The target was a bacterial haloacid dehalogenase-like hydrolase.

Target sequence: MKTILVDAWNTFVTEKGMDMDLLELLDSYPNPKIILTNANKQECITYRIINMPYQVFSLEHNPNKTDKAYYLKMLSHFNLKPTEVVYFEHNSEALNSATSVGIKTFSYNKEGSLDGLRIFLKNNLD

Starting nanobody (VHH), numbered sequentially along the chain: EVQLLESGGGEVQPGGSLRLSCAASGSISSISSMSWYRQAPGKQREWVSTIFGDGSTNYAESVKGRFTISRDNAKNTLYLQMSSLRAEDTAVYYCARNERGWTRRAEFADYWGQGTLVTVKP

The two are predicted to dock like this:
Amino acid sequence: MKTILVDAWNTFVTEKGMDMDLLELLDSYPNPKIILTNANKQECITYRIINMPYQVFSLEHNPNKTDKAYYLKMLSHFNLKPTEVVYFEHNSEALNSATSVGIKTFSYNKEGSLDGLRIFLKNNLD
Amino acid sequence: EVQLLESGGGEVQPGGSLRLSCAASGSISSISSMSWYRQAPGKQREWVSTIFGDGSTNYAESVKGRFTISRDNAKNTLYLQMSSLRAEDTAVYYCARNERGWTRRAEFADYWGQGTLVTVKP
Repeated sequence: MKTILVDAWNTFVTEKGMDMDLLELLDSYPNPKIILTNANKQECITYRIINMPYQVFSLEHNPNKTDKAYYLKMLSHFNLKPTEVVYFEHNSEALNSATSVGIKTFSYNKEGSLDGLRIFLKNNLD
Repeated sequence: EVQLLESGGGEVQPGGSLRLSCAASGSISSISSMSWYRQAPGKQREWVSTIFGDGSTNYAESVKGRFTISRDNAKNTLYLQMSSLRAEDTAVYYCARNERGWTRRAEFADYWGQGTLVTVKP
């Protein structure tokens, strides 16, 4: 069973708080979830990445998600292969870094519908 | 390789307290989420509470304010402090561990304990 990786700020959490439609979609899958962020503890408070329904993983900018080493360290931390995860994220540099280590990715747009994401998850969560 | 063993179950009067323990092999520190689930007779297993690697916690609404999850990383032990117990809390309580992310859906944990019975007498 694959793990679903989800970006925090501007994806799962915005200035309007946690996206409840996205929460409902993710909760409809039995797959484990991990929230990926750069944020340190103070930034999590500021960006409302607190009391999350899923595990939060951060390297506190050491390095940022723009560096492929973030994803290599994240995969090693959880003893996961790139083929055992799927990932959606709004930031193109973070997506490029994740793709460069073999992670299957979806480019998320918080202003769009969830239809593309639903298709991505259905097709990639064997 | 990972083993989980619950203890601390027993019989208690309504309004009473119990503390459940779950001894884990291997470290339960920053890489694992640890959970309690329970299964009442004839019912599906249900989520009770989770403590994440960063120490943050979540609780099912039915136990919020009455149960406290905690862990001792030096002893590799997870705890559930239960207070204000009610008849509906009667169940087998299971410790669970996730290494690869977490989901509140009960059927998917990486490791399960064998369970400990809690009976709240009417």

None of these binders was made or assayed, so every structure and binding effect described here is a prediction.

## Round 1: Positions 103 and 108

The binder substitutions p.Thr103Ser + p.Phe108Tyr, both in CDR3, improved predicted binding. Thr103 had rested against Pro30 in a target loop, whereas serine hydrogen-bonded to that residue's backbone. Tyr108 kept the phenylalanine's contact with target Met1 but not with Pro30, and binder Trp102 lost contact with target Pro53. The new hydrogen bond may have outweighed these losses, although neither substitution was tried alone. This variant became the reference, the design on which the next round was built and against which it was judged.

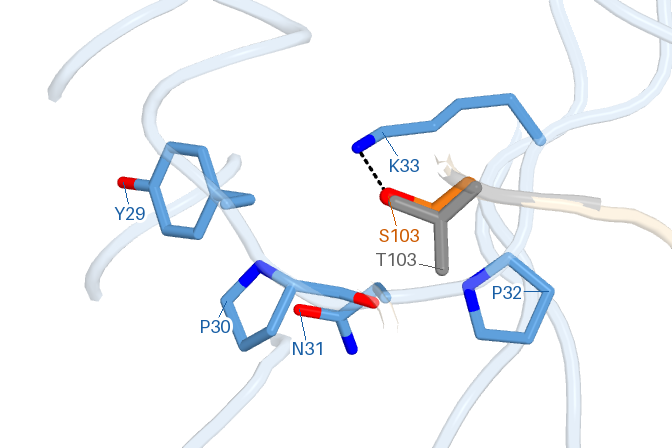
Close-up of p.Thr103Ser, with the old side chain gray, the new one orange, and target residues including Pro30 and Lys33 blue. Only one of the repeated predictions is pictured each time, with dashes for its possible hydrogen bonds; the text follows the consensus of the predictions, so the two can differ.

## Round 2: Position 103

With p.Ser103His, the modelled interaction became much weaker. Serine had bonded to the backbone of target Pro30, but the histidine variant could not be placed reliably. An imidazole ring was probably too bulky for a site where a small hydroxyl had approached the main chain. Ser103 was retained.

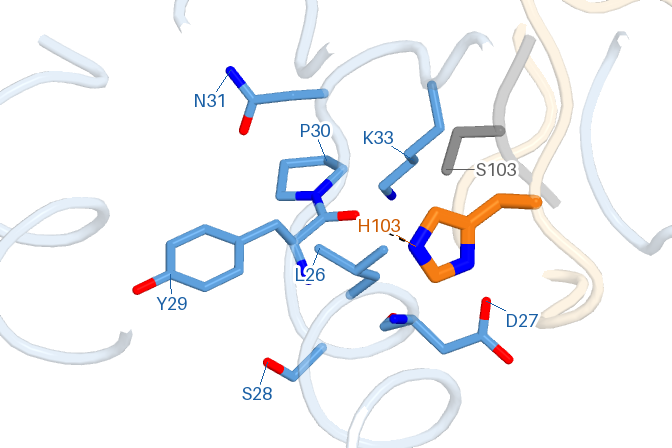
The p.Ser103His substitution beside target Asp27, Pro30 and Lys33.

## Round 3: Positions 99 and 105

The CDR3 pair p.Glu99Ile + p.Arg105Met greatly reduced predicted binding. Glu99 had only grazed target Phe78, while Arg105 had hydrogen-bonded to the backbone of target Ser28 and lain against Pro30. No dependable binding arrangement emerged. Methionine cannot reproduce arginine's side-chain hydrogen bonds, which offered one explanation, but isoleucine could also have contributed. Both substitutions were discarded.

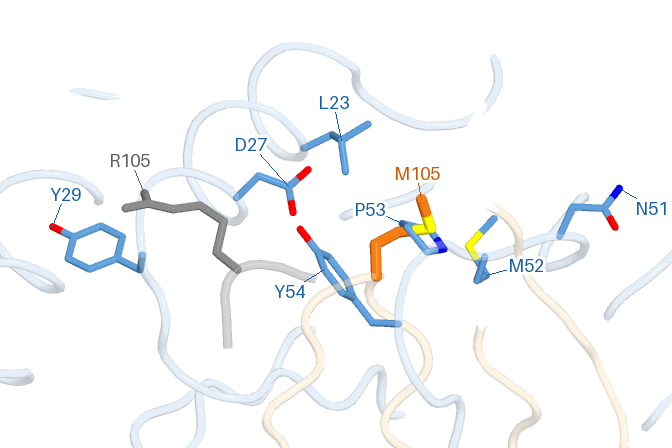
The p.Arg105Met substitution, overlaid on the reference pose, with target Asp27, Tyr29 and Pro53.

## Round 4: Position 102

Predicted binding improved greatly with p.Trp102Phe. The main-chain hydrogen bond between this CDR3 residue and target Lys33, in a strand, persisted. Phenylalanine also packed against target Tyr54, as the reference's tryptophan had not. The smaller ring apparently fitted this surface better while leaving the backbone pairing intact. The variant became the new reference.

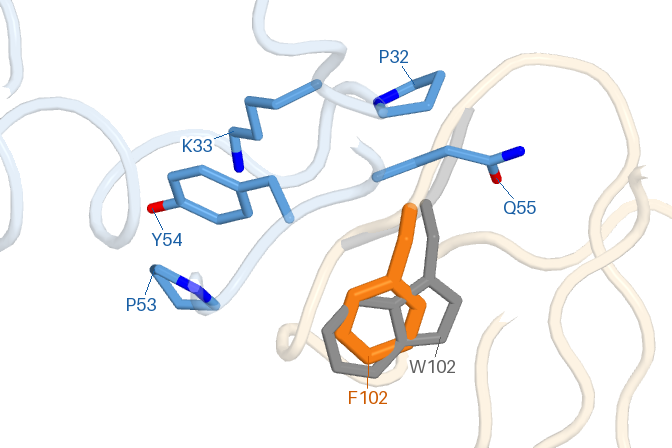
Close-up of p.Trp102Phe with target Lys33, Pro53 and Tyr54.

## Round 5: Positions 104 and 105

Introducing p.Arg104Tyr + p.Arg105Tyr made the modelled interaction far weaker. Arg104 had formed a salt bridge with Asp27 in a target helix. Arg105 had bonded to the backbone of target Asp27 and Ser28 and packed against Asp27 and Pro30. The variant's position on the target was uncertain. Removing both positive charges near an acidic residue was a plausible cause, and the arginines were kept.

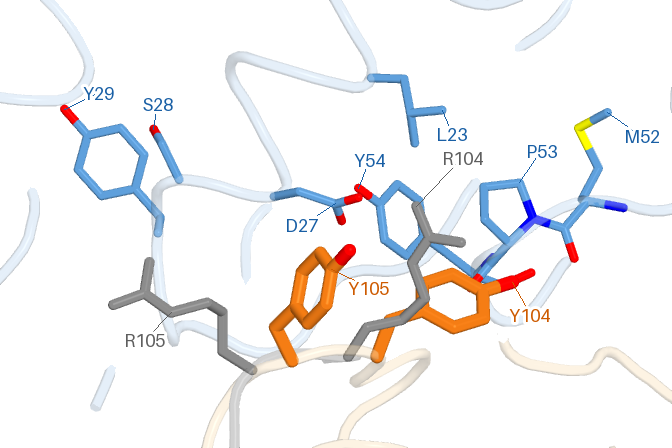
The p.Arg104Tyr + p.Arg105Tyr variant, superimposed on the reference pose, with target Asp27, Ser28 and Pro53.

## Round 6: Position 101

The substitution p.Gly101Val sharply reduced predicted binding. Glycine had made only glancing contact with target Pro32, Lys33 and Ile34, and valine packed against Pro32. However, the neighboring binder residue Arg100 lost its backbone hydrogen bond to target Thr3, its packing against Leu80 and its salt bridge with Glu84, bonding instead to the backbone of target Phe78. Accommodating a branched side chain seemed to have disturbed the loop, so that a local gain came at a neighbor's expense. Gly101 stayed.

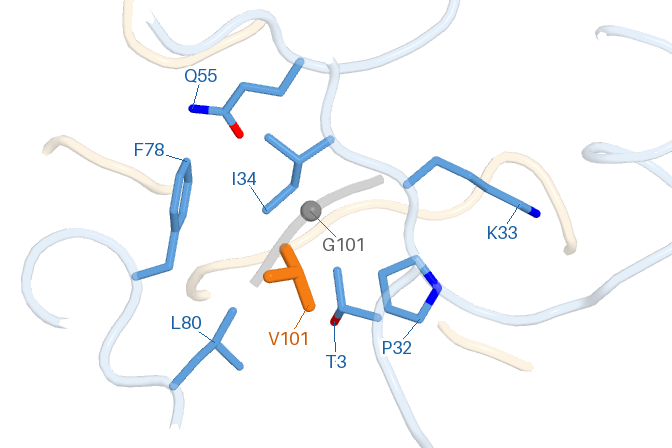
The p.Gly101Val substitution among target Thr3, Pro32, Lys33, Ile34 and Phe78.

## Round 7: Position 100

After p.Arg100Trp, the modelled interaction was much weaker. Arginine had engaged target Thr3, Leu80 and Glu84, whereas the tryptophan variant yielded no trustworthy complex. A rigid indole probably could not follow the path of arginine's flexible chain, and it also lacked the charge. The reference was unchanged.

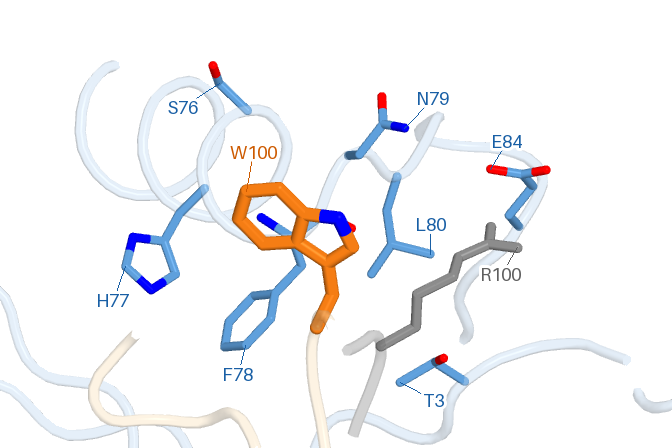
The p.Arg100Trp substitution, laid onto the reference pose, with target Thr3, Leu80 and Glu84.

## Round 8: Positions 31 and 100

Combining p.Ile31His + p.Arg100Ser greatly reduced predicted binding. Ile31 in CDR1 had packed against His77 in a target helix and made a backbone hydrogen bond to target Gln55. The variant could not be positioned with confidence. Serine was presumably too short to replace Arg100 against target Leu80 and Glu84, and histidine made a nonpolar contact more polar, but their effects could not be separated. Neither was carried forward.

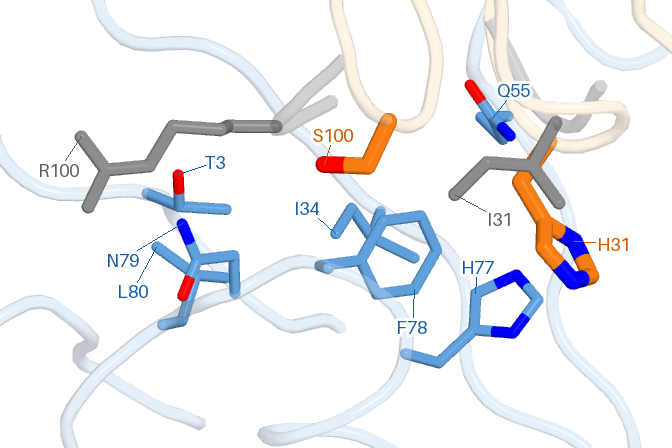
The p.Ile31His + p.Arg100Ser variant, overlaid on the reference pose, with target Gln55, His77 and Leu80.

## Round 9: Positions 103 and 105

The modelled interaction weakened markedly with p.Ser103Asp + p.Arg105Tyr. In the reference, Ser103 had hydrogen-bonded to target Lys33 as well as the Pro30 backbone, and Arg105 had held the backbone of target Asp27 and Ser28. No reliable arrangement was found for the variant. Adding a negative charge and removing a positive one probably suited the surroundings of Asp27 poorly. The pair was dropped.

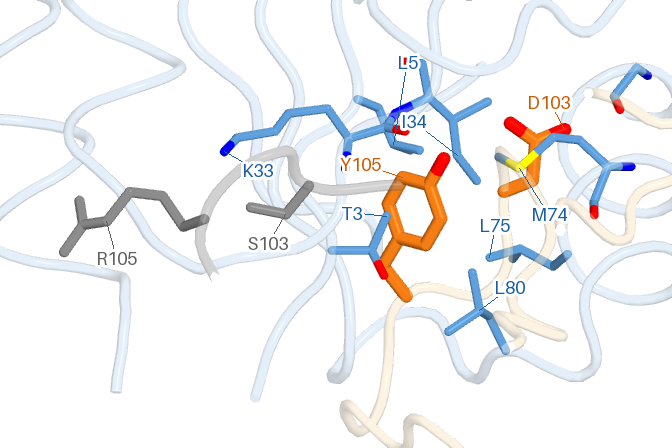
The p.Ser103Asp + p.Arg105Tyr variant, placed on the reference pose, with target Thr3, Lys33 and Ile34.

## Round 10: Positions 52 and 102

With p.Phe52Val + p.Phe102Trp, predicted binding was greatly reduced. Phe52 in CDR2 had lain against target Tyr54 and Gln55, but valine made no persistent contact. Trp102 kept the backbone bond to target Lys33 and touched Pro53, Tyr54 and Gln55, so a broader contact did not guarantee a better result. Losing the CDR2 ring may have hurt, although this variant also reversed the favorable change of round 4. Both phenylalanines remained.

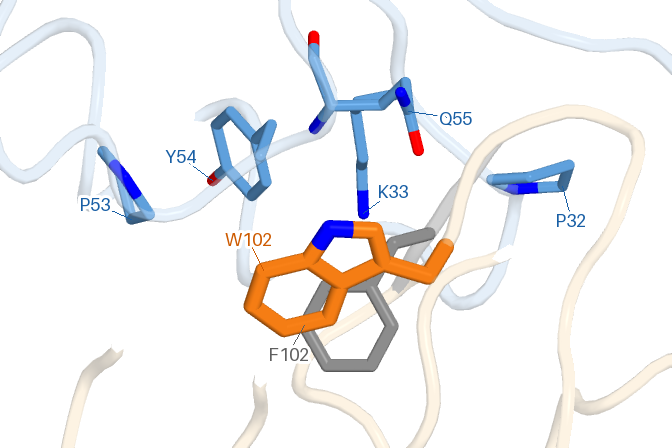
Close-up of p.Phe102Trp with target Lys33, Pro53, Tyr54 and Gln55.

## Round 11: Positions 53 and 98

The pair p.Gly53Ser + p.Asn98His strengthened the modelled interaction. Binder Gly53 in CDR2 had made no lasting target contact, whereas serine hydrogen-bonded to target Gln55. Neither asparagine nor histidine at CDR3 position 98 engaged the target consistently, and binder Arg100 lost its salt bridge with target Glu84. The new hydrogen bond was the most visible explanation, though an indirect effect of His98 remained possible. Both substitutions entered the reference.

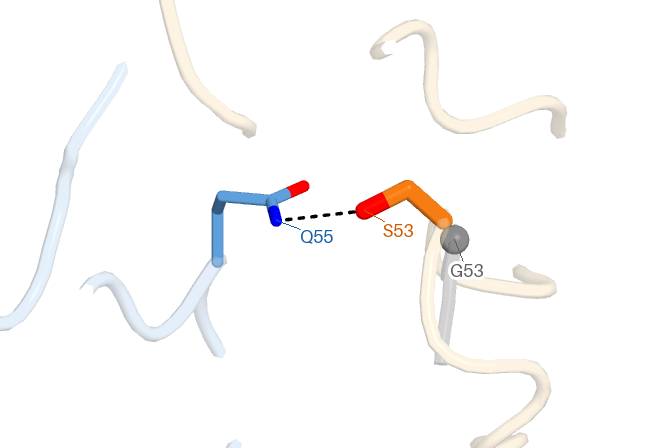
The p.Gly53Ser substitution beside target Gln55.

## Round 12: Positions 103 and 105

Predicted binding was sharply reduced by p.Ser103Tyr + p.Arg105Val. Ser103 had bonded to target Pro30 and Lys33, and Arg105 to the backbone of target Asp27 and Ser28. The variant had no well-defined placement. Tyrosine may have crowded position 103, as suggested for histidine, while valine offered no side-chain hydrogen bond donor. The reference stood.

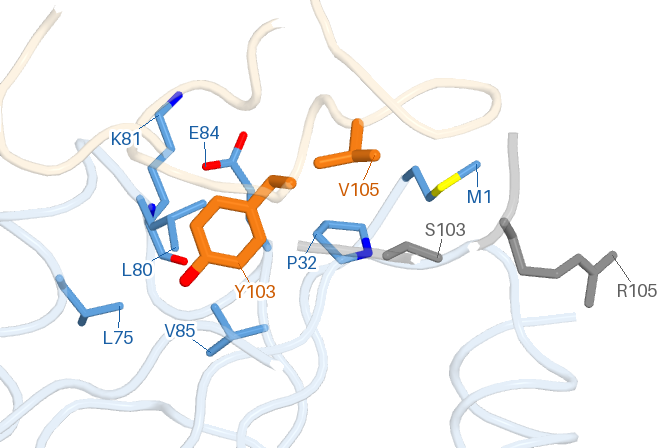
The p.Ser103Tyr + p.Arg105Val variant, superimposed on the reference pose, with target Met1, Pro32 and Leu80.

## Round 13: Position 104

On its own, p.Arg104Met made the modelled interaction far weaker. Arginine had paired with target Asp27, and with methionine no convincing complex was obtained. Because methionine is also long and flexible but uncharged, the result pointed to the salt bridge as the important feature. Arg104 was kept.

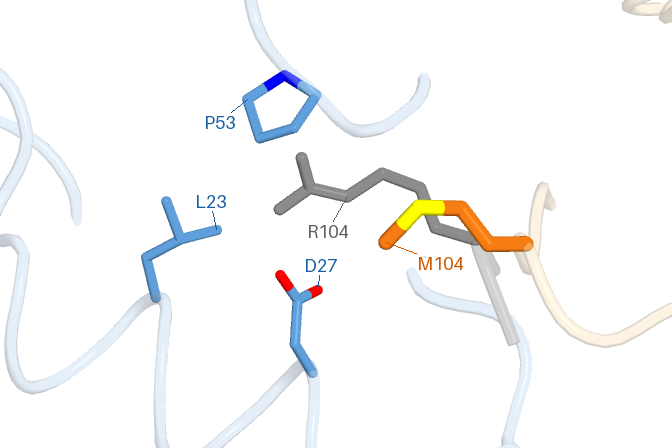
Close-up of p.Arg104Met with target Leu23, Asp27 and Pro53.

## Round 14: Positions 52 and 100

The combination p.Phe52Tyr + p.Arg100Ala greatly reduced predicted binding. Phe52 had packed against target Tyr54 and Gln55, while Arg100 still contacted target Thr3 and Leu80. The variant's placement was too uncertain to assign new contacts. Alanine would be expected to give up the Leu80 packing, but a penalty from tyrosine's added hydroxyl could not be excluded. Neither substitution was adopted.

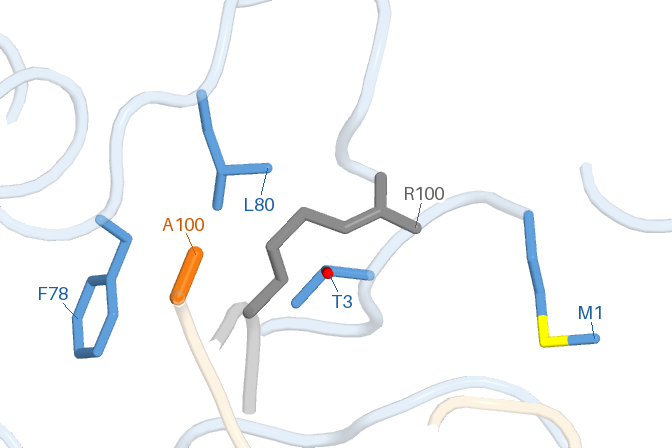
The p.Arg100Ala substitution, laid onto the reference pose, with target Thr3, Phe78 and Leu80.

## Round 15: Position 103

Tried alone, p.Ser103Asp left the modelled interaction much weaker. Serine's hydrogen bonds gave way to packing against target Pro30 and a salt bridge with Lys33, but the carboxylate also lay close to target Asp27. Elsewhere, binder Glu107 lost contact with target Pro30, and binder Arg100 regained its salt bridge with target Glu84. Charge repulsion and the lost bond to the Pro30 backbone probably outweighed the new ion pairs. Serine was retained.

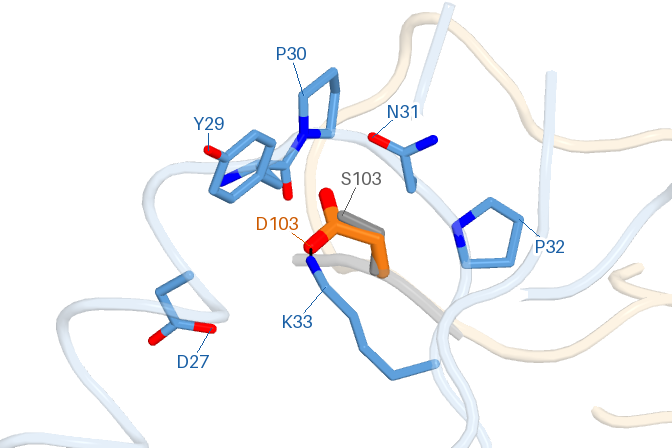
The p.Ser103Asp substitution with target Asp27, Pro30 and Lys33.

## Round 16: Position 104

With p.Arg104Pro, predicted binding was severely reduced. The salt bridge to target Asp27 disappeared, and proline made no stable contact in its place. Hydrogen bonds from binder Asn58 to the target Met52 backbone and from binder Ser103 to target Lys33 were also lost. Like the other replacements here, proline removed the charge, and its constrained backbone may additionally have shifted the binder. It was not adopted.

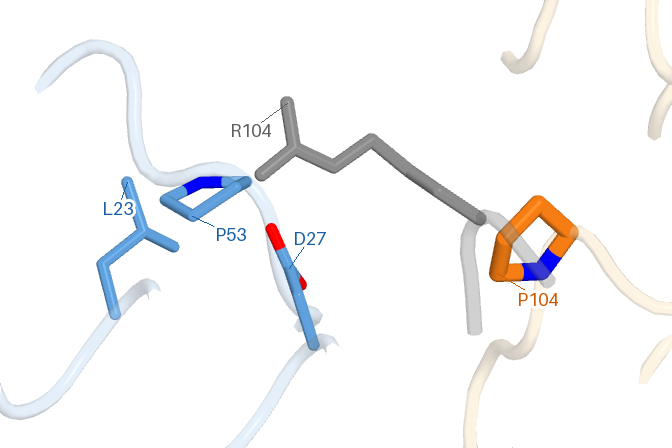
Close-up of p.Arg104Pro with target Leu23, Asp27 and Pro53.

## The final design

The best design was the reference established in round 11, carrying p.Gly53Ser + p.Asn98His + p.Trp102Phe + p.Thr103Ser + p.Phe108Tyr. Its predicted binding was greatly improved over the starting nanobody, and its interface was modelled with confidence.

Final sequence: EVQLLESGGGEVQPGGSLRLSCAASGSISSISSMSWYRQAPGKQREWVSTIFSDGSTNYAESVKGRFTISRDNAKNTLYLQMSSLRAEDTAVYYCARHERGFSRRAEYADYWGQGTLVTVKP

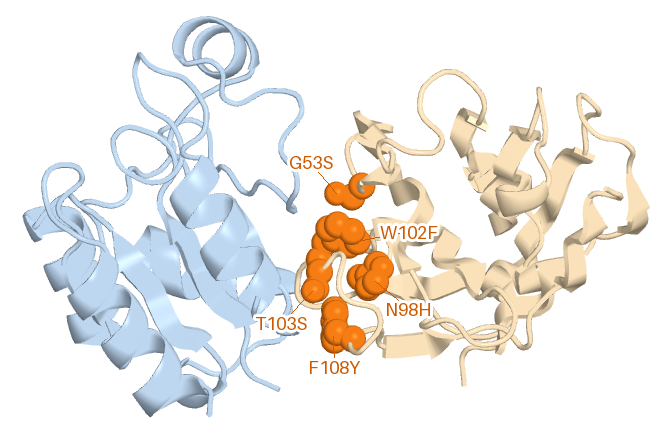
The whole final complex, with the target pale blue, the binder pale orange, and side chains that differ from the start as orange spheres.

## What the predictions favored

The predictions favored an interface carried mainly by binder residues 100 to 105 in CDR3. Position 100 suited a long, flexible arginine against target Leu80, with its backbone bonded to Thr3, although its salt bridge to Glu84 appeared dispensable. Glycine was preferred to valine at 101. At 102, phenylalanine was preferred to tryptophan, combining backbone pairing to target Lys33 with packing against Tyr54. Position 103 suited a small, neutral hydrogen-bonding residue, and 104 a positive charge facing target Asp27. Arg105 bonded to the backbone of the same target helix, but was never substituted alone.

Around this core, the favored binder set nonpolar Ile31 against target His77 and Phe78, aromatic Phe52 against target Tyr54 and Gln55, and Tyr108 against target Met1 and Pro32. Its polar Ser53 and Asn58 bonded to target Gln55 and the Met52 backbone, respectively.

The predictions argued against valine at binder position 101, bulky rings at 100 or 103, an acidic residue near target Asp27, and loss of the charge at 104. They also discouraged gaining a new contact at the cost of an established backbone hydrogen bond.